Engineer: The target is DNA polymerase III subunit chi from Halioxenophilus: MTQVDFYVLSAASIEARLGFAARLGEKILNGRHQLVIATPNADLGQQLSEQLWHLRPDAFIAHSLVDETSQQNDPVLVCQTTPPAHCHDVLINLTDTLLEHCFSRFNRVVEIVVQEPSILAQTREAYQFYKARSYPIRTHRLDV

The starting minibinder is: MSKASSRYFEYPPSTRLRLAKKAAKDPEKFGRFLYFLARNRGPKEGIELANELAKLAEKQGDKESAERMRKYVEKYKDEIEALEKEQ

A model of the two together, with the target as the first chain:
């Protein structure tokens, strides 16, 4: 059954959300997992890619920006709304939806909350959705 | 050096080359890639690895990537070799 993780940040910006996703992605890859990061549009996908490139001076995180028809085996895949069908390990959801058609294929789903009103509203709805369906939820509150 | 970054050396040669070519599209990103290689394997070995990736690109017919990689290795060589004083 999919494990759901919420990371609640004190930061309020989209940029902070992307930066945290990149840092968390590195920790996930340290555990030798395969990671999909879903972004709401190509521009935010590109911004996330820049965060991965500039994570730290000595960091090198293999990743690809994926369209729906591309077949990729990189440890990090960045997609818009529809995760690649072959990926089943970790999903970080940065979209404005629940990805109801595919989230349950993953072993772990990550939601990242920042103190921006629209993201707060969407992630609150996501929390209620997972809770109502009895998914296991862990919540991590961070001062970042 | 994180375990995530060091996984680069566990990838197949074709994947390592593809990632190096991606970095080589931007001189600043390739500089970071060279720094990563140098921090993982030492400054001299990191330069040697980058040159071997350029040879592999040329062997596979991608002379443009090979030329970019060699140009950027030369651009950053002195900075990378200066890291030896830290070892």
């Amino acid at each position: 059954m999919t494990q759901v993780d919420f990371y609640v940040l004190s930061a309020a910006s989209i940029e902070a959300r992307l930066g945290f996703a990149a840092r968390l992605g590195e920790k996930i890859l340290n555990g030798r997992h395969q990671l999909v990061i879903a972004t709401p549009n190509a521009d935010l996908g590109q911004q996330l890619s820049e965060q991965l490139w500039h994570l730290r001076p000595d960091a090198f995180i293999a990743h690809s920006l994926v369209d729906e028809t591309s077949q990729q085996n990189d440890p990090v895949l960045v997609c818009q709304t529809t995760p690649p069908a072959h990926c089943h390990d970790v999903l970080i959801n940065l979209t404005d939806t629940l990805l109801e058609h595919c989230f349950s294929r993953f072993n772990r789903v990550v939601e990242i909350v920042v103190q921006e009103p629209s993201i707060l509203a969407q992630t609150r709805e996501a929390y209620q959705f997972y809770k109502a369906r009895s998914y296991p939820i862990r919540t991590h509150r961070l001062d970042v | 050096m994180s375990k995530a970054s060091s996984r680069y050396f566990e990838y197949p040669p074709s994947t390592r080359l593809r990632l190096a070519k991606k970095a080589a599209k931007d001189p600043e990103k390739f500089g970071r890639f060279l720094y990563f290689l140098a921090r993982n394997r030492g400054p001299k070995e990191g330069i040697e690895l980058a040159n071997e990736l350029a040879k592999l690109a040329e062997k596979q017919g991608d002379k443009e990537s090979a030329e970019r990689m060699r140009k950027y290795v030369e651009k950053y060589k002195d900075e990378i070799e200066a890291l030896e004083k830290e070892q």

All structures and binding effects here are model predictions, not experimental findings.

What happens with binder changes A to Q at position 4, Y to W at 11, A to V at 23 and F to D at 33?

Analyst: Computed binding goes down sharply, and no reliable pose emerges. Binder F33 normally rests on target F60, so a charge there may be costly, though the changes aren't separated.

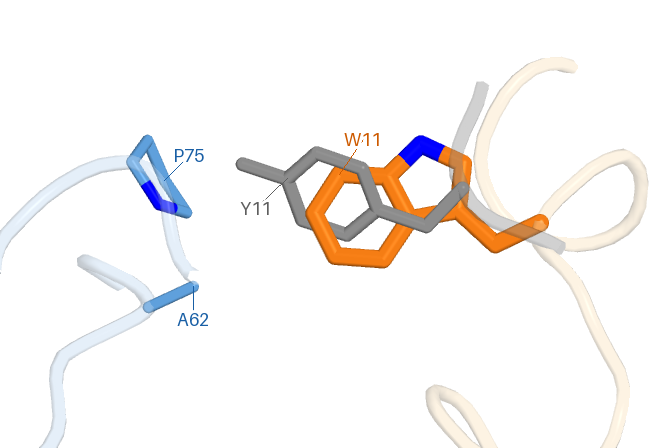
Y to W at 11 near target A62 and P75, overlaid on the earlier pose, with the old side chain gray, the new orange and the target blue. Dashes in these pictures mark polar contacts in a single prediction; the text counts only contacts that most of the models share.

Engineer: What about S to W at position 5, R to P at 7, K to R at 22 and Y to I at 35?

Analyst: The predicted effect is positive, making this the incumbent. In the binder's opening loop, W5 meets target N30 and R32, while P7 removes a like charge near that arginine. On helix 1, R22 gains a salt bridge to target E50. These may outweigh position 35 losing target P57 and D58.

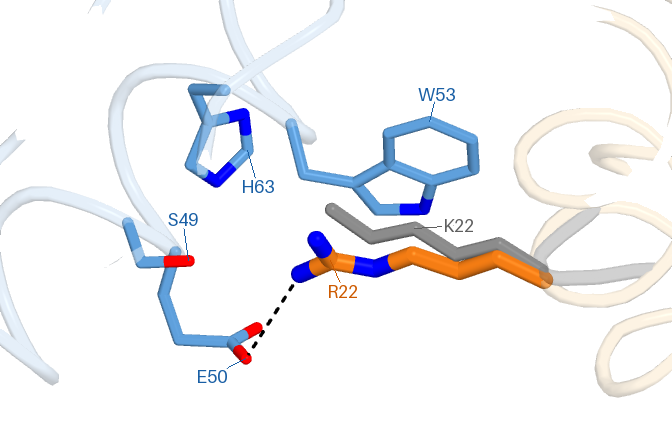
K to R at 22, overlaid on the new pose, near target E50 and W53.

Engineer: A to E at position 23, R to Q at 32, F to M at 33 and F to L at 36?

Analyst: Computed binding falls steeply. Target F60 trades two aromatic partners on helix 2 for aliphatic ones and meets the binder's charged E23, probably a poor match for its ring.

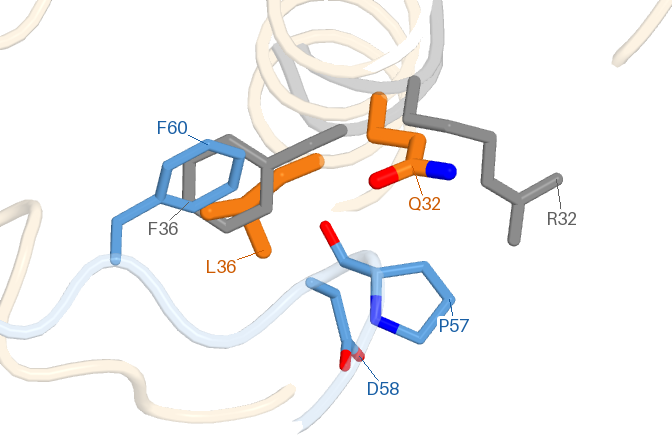
R to Q at 32 and F to L at 36, near target P57, D58 and F60.

Engineer: Y to N at position 8, L to Y at 19, R to Q at 22 and R to Y at 32?

Analyst: The predicted effect is strongly negative, with no dependable placement. Tyrosine may crowd the spot where binder L19 meets target F60 and A62, and glutamine cannot keep the salt bridge to target E50.

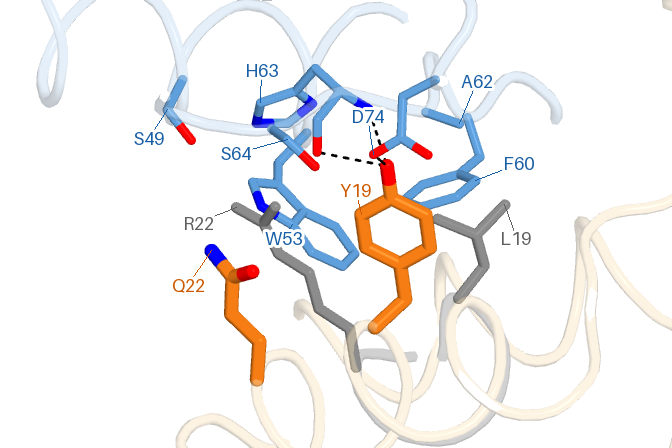
L to Y at 19 and R to Q at 22, near target W53, F60 and A62.

Engineer: L to E at position 19, R to M at 22, K to L at 29 and R to K at 32?

Analyst: Computed binding goes far down, leaving the pose uncertain. The incumbent's K29, on helix 2, hydrogen-bonds to the target backbone at W53, R56, P57 and A59. Leucine's side chain cannot, and binder E19 puts charge at a hydrophobic contact.

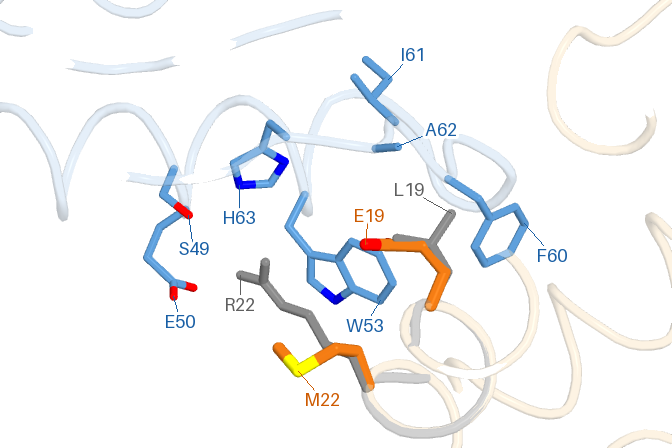
L to E at 19 and R to M at 22, overlaid on the earlier pose near target E50, W53 and F60.

Engineer: Y to K at position 8, E to A at 10, L to V at 19 and R to E at 22?

Analyst: This has a large negative predicted effect. Salt bridges to target R32 and E50 disappear and the binder shifts, perhaps partly because its E22 repels target E50.

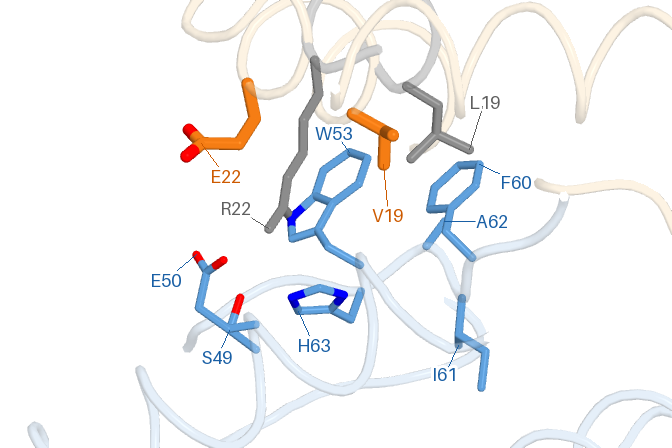
L to V at 19 and R to E at 22, near target E50, W53 and F60.

Engineer: W to E at position 5, K to F at 29, F to V at 33 and F to Y at 36?

Analyst: Computed binding drops heavily, and no trustworthy pose remains. Binder F29 lacks lysine's hydrogen-bonding tip, and V33 presumably covers less of target F60.

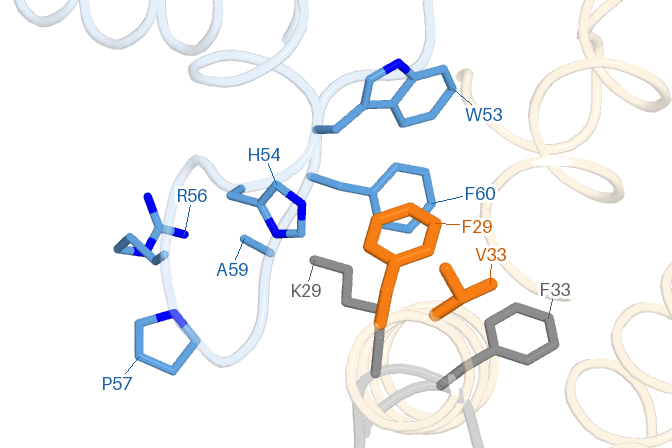
K to F at 29 and F to V at 33, near target W53 and F60.

Engineer: A to S at position 23, K to I at 29 and F to M at 33?

Analyst: The predicted effect is strongly negative. Binder S23 and I29 still touch target W53, and M33 still meets target F60. The likeliest cost is position 29's lost hydrogen bonds.

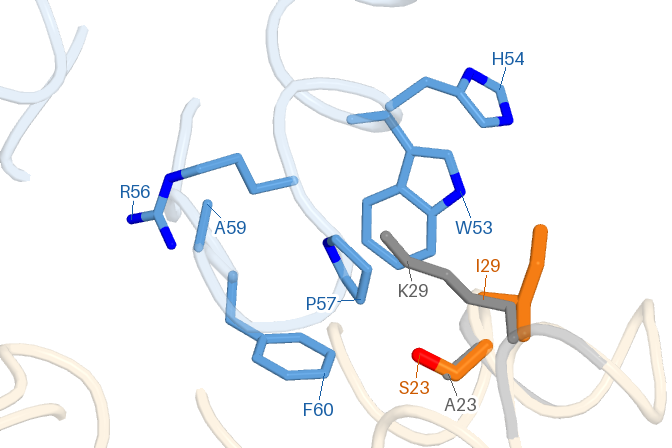
K to I at 29 and A to S at 23, near target W53 and P57.

Engineer: P to I at position 7, E to D at 10, R to H at 22 and K to M at 29?

Analyst: Computed binding goes down a long way. Binder D10 keeps the bridge to target R32, but H22 loses the one to target E50. Binder M29 lies against target H54 without lysine's hydrogen bonds.

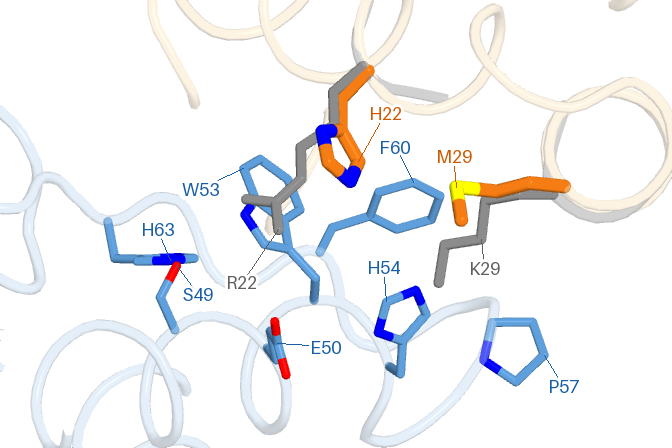
K to M at 29 and R to H at 22, near target E50, W53 and H54.

Engineer: W to S at position 5, R to Q at 18 and F to Y at 36?

Analyst: The predicted effect is negative. The binder's small S5 only grazes target N30 and R32, and neutral Q18 on helix 1 loses the bridge to target D74. Binder Y36 still meets target F60.

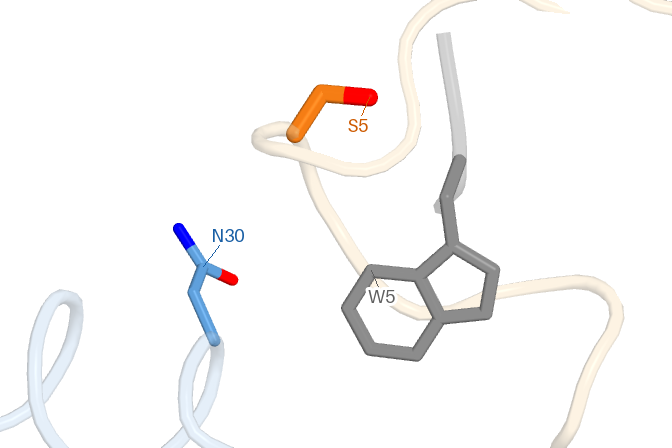
W to S at 5, overlaid on the new pose near target N30.

Engineer: P to I at position 7, L to I at 19, K to Y at 29 and F to M at 33?

Analyst: Computed binding goes down. Binder Y29 lies against target W53, H54 and F60 and keeps the hydrogen bond to W53's backbone, possibly a partial substitute for lysine. Binder Y11 also loses target P75.

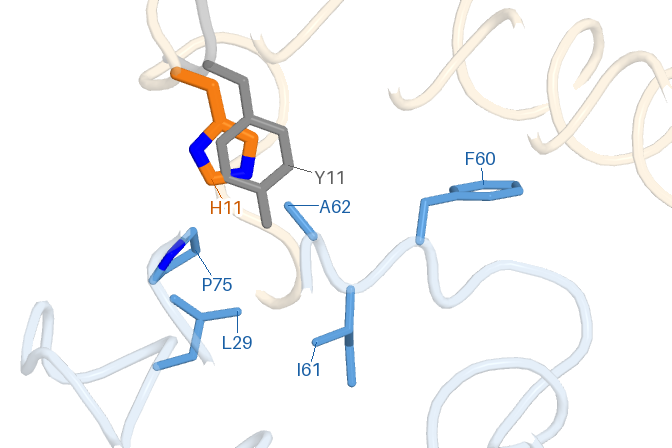
Y to H at 11, near target A62 and P75.

Engineer: And Y to H at position 11, A to V at 23 and F to Y at 36, the design that comes just before that one?

Analyst: Its predicted effect is strongly negative, with no reliable pose. The incumbent's Y11 contacts target A62 and P75 and hydrogen-bonds to A62's backbone, a reach histidine may lack. Neither design is kept.

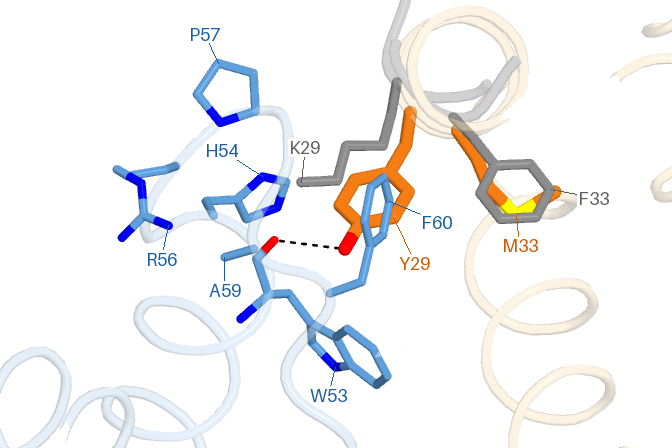
K to Y at 29 and F to M at 33, near target W53, H54 and F60.

Engineer: P to Y at position 7, E to R at 10, K to H at 29 and F to V at 36?

Analyst: Computed binding goes up, and this becomes the incumbent. Binder Y7 nestles among target E26, L29, N30, A59 and I61, hydrogen-bonding to E26 and A59. Binder H29 hydrogen-bonds to target W53 and P57, while V36 meets target D58. The loop's broader contact may offset binder R10 replacing a salt bridge with like charge beside target R32.

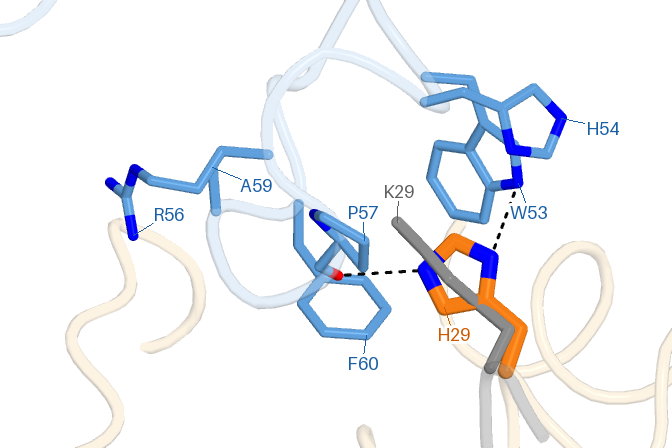
K to H at 29, near target W53, P57 and F60.

Engineer: A to H at position 4, Y to N at 7, Y to V at 11 and R to L at 22?

Analyst: The predicted effect is severely negative, and the pose is unresolved. Removing both loop tyrosines plausibly unseats the binder, and L22 cannot bridge to target E50.

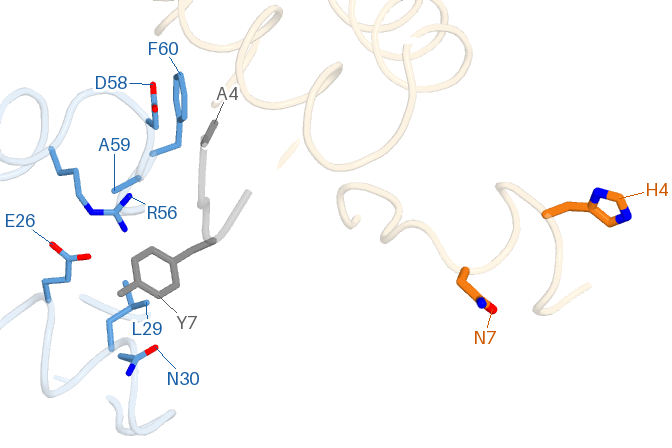
Y to N at 7 and A to H at 4, overlaid on the earlier pose near target E26, N30 and D58.

Engineer: R to W at position 10, R to K at 22 and H to R at 29?

Analyst: Computed binding rises, giving a new incumbent. Binder W10 covers target L29, N30 and R32 without charge repulsion, and R29 hydrogen-bonds to the target backbone at W53 and P57. These may compensate for the lost bridge to target E50.

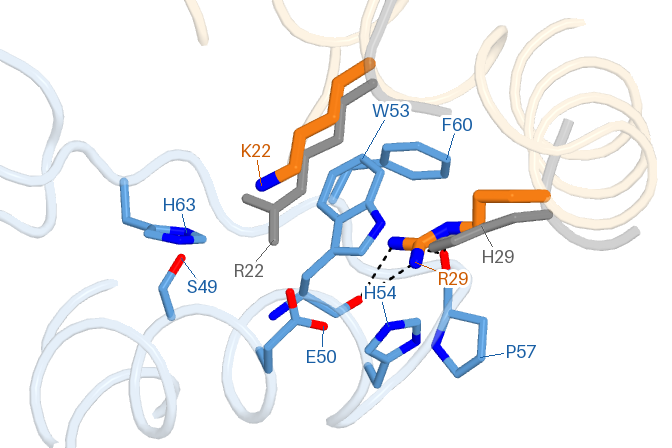
H to R at 29 and R to K at 22, near target E50, W53 and P57.

Engineer: Y to R at position 7, W to E at 10 and R to K at 29?

Analyst: The predicted effect is negative. Binder E10 regains the bridge to target R32 and K29 keeps backbone hydrogen bonds, but the loop loses aromatic packing and R7 brings like charge near target R32.

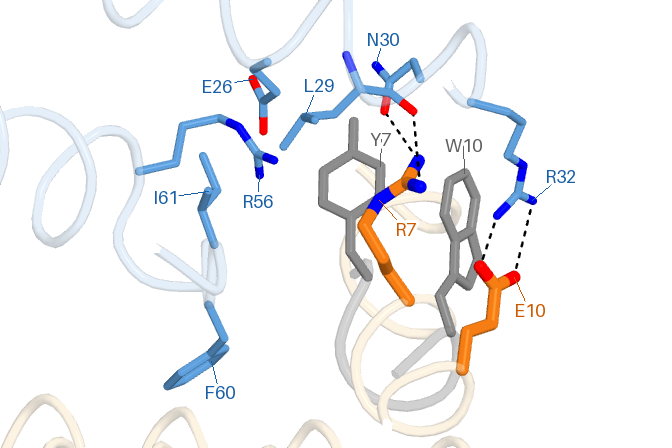
Y to R at 7 and W to E at 10, near target L29, N30 and R32.

Engineer: S to N at position 2, S to A at 6, R to H at 18 and F to S at 33?

Analyst: Computed binding goes down sharply, with no credible pose. The replaced side chains supply hydrogen bonds to target D58 and A59, the bridge to D74 and packing against F60, any of which could matter.

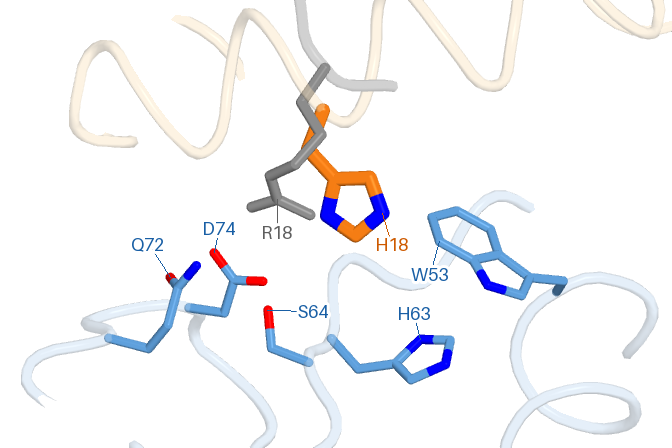
R to H at 18, near target Q72 and D74.

Engineer: Which design is best overall?

Analyst: The incumbent, whose computed binding is far above the start's. It carries W5, Y7, W10, R29, I35 and V36, with K22 restored: MSKAWSYYFWYPPSTRLRLAKKAAKDPERFGRFLIVLARNRGPKEGIELANELAKLAEKQGDKESAERMRKYVEKYKDEIEALEKEQ

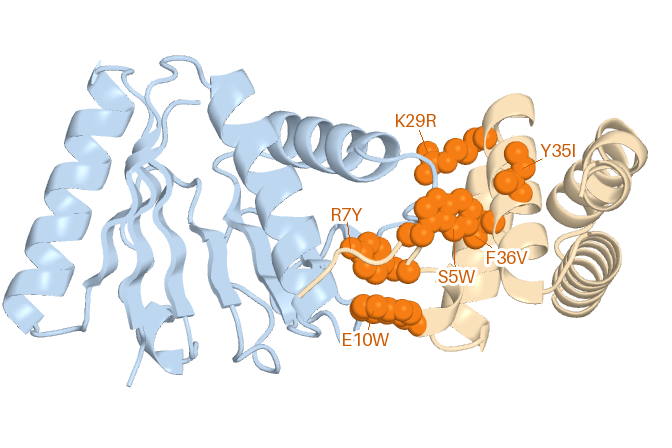
The final complex, with the target pale blue, the binder pale orange and side chains differing from the start as orange spheres.

Engineer: What does this target want from a binder?

Analyst: The changes come in groups, so individual roles are inferred. The predictions favor an aromatic binder loop, with Y7 and W10 around target L29 and N30, and Y11 against target A62 and P75. At binder position 29, they favor a hydrogen-bond donor such as arginine that reaches the target backbone while lying against W53 and F60. They also favor keeping binder R18 opposite target D74, and hydrophobic L19 and F33 against target A62 and F60.

They disfavor purely hydrophobic side chains at binder position 29, acids at 19, 23 or 33, and loss of the loop's aromatic rings.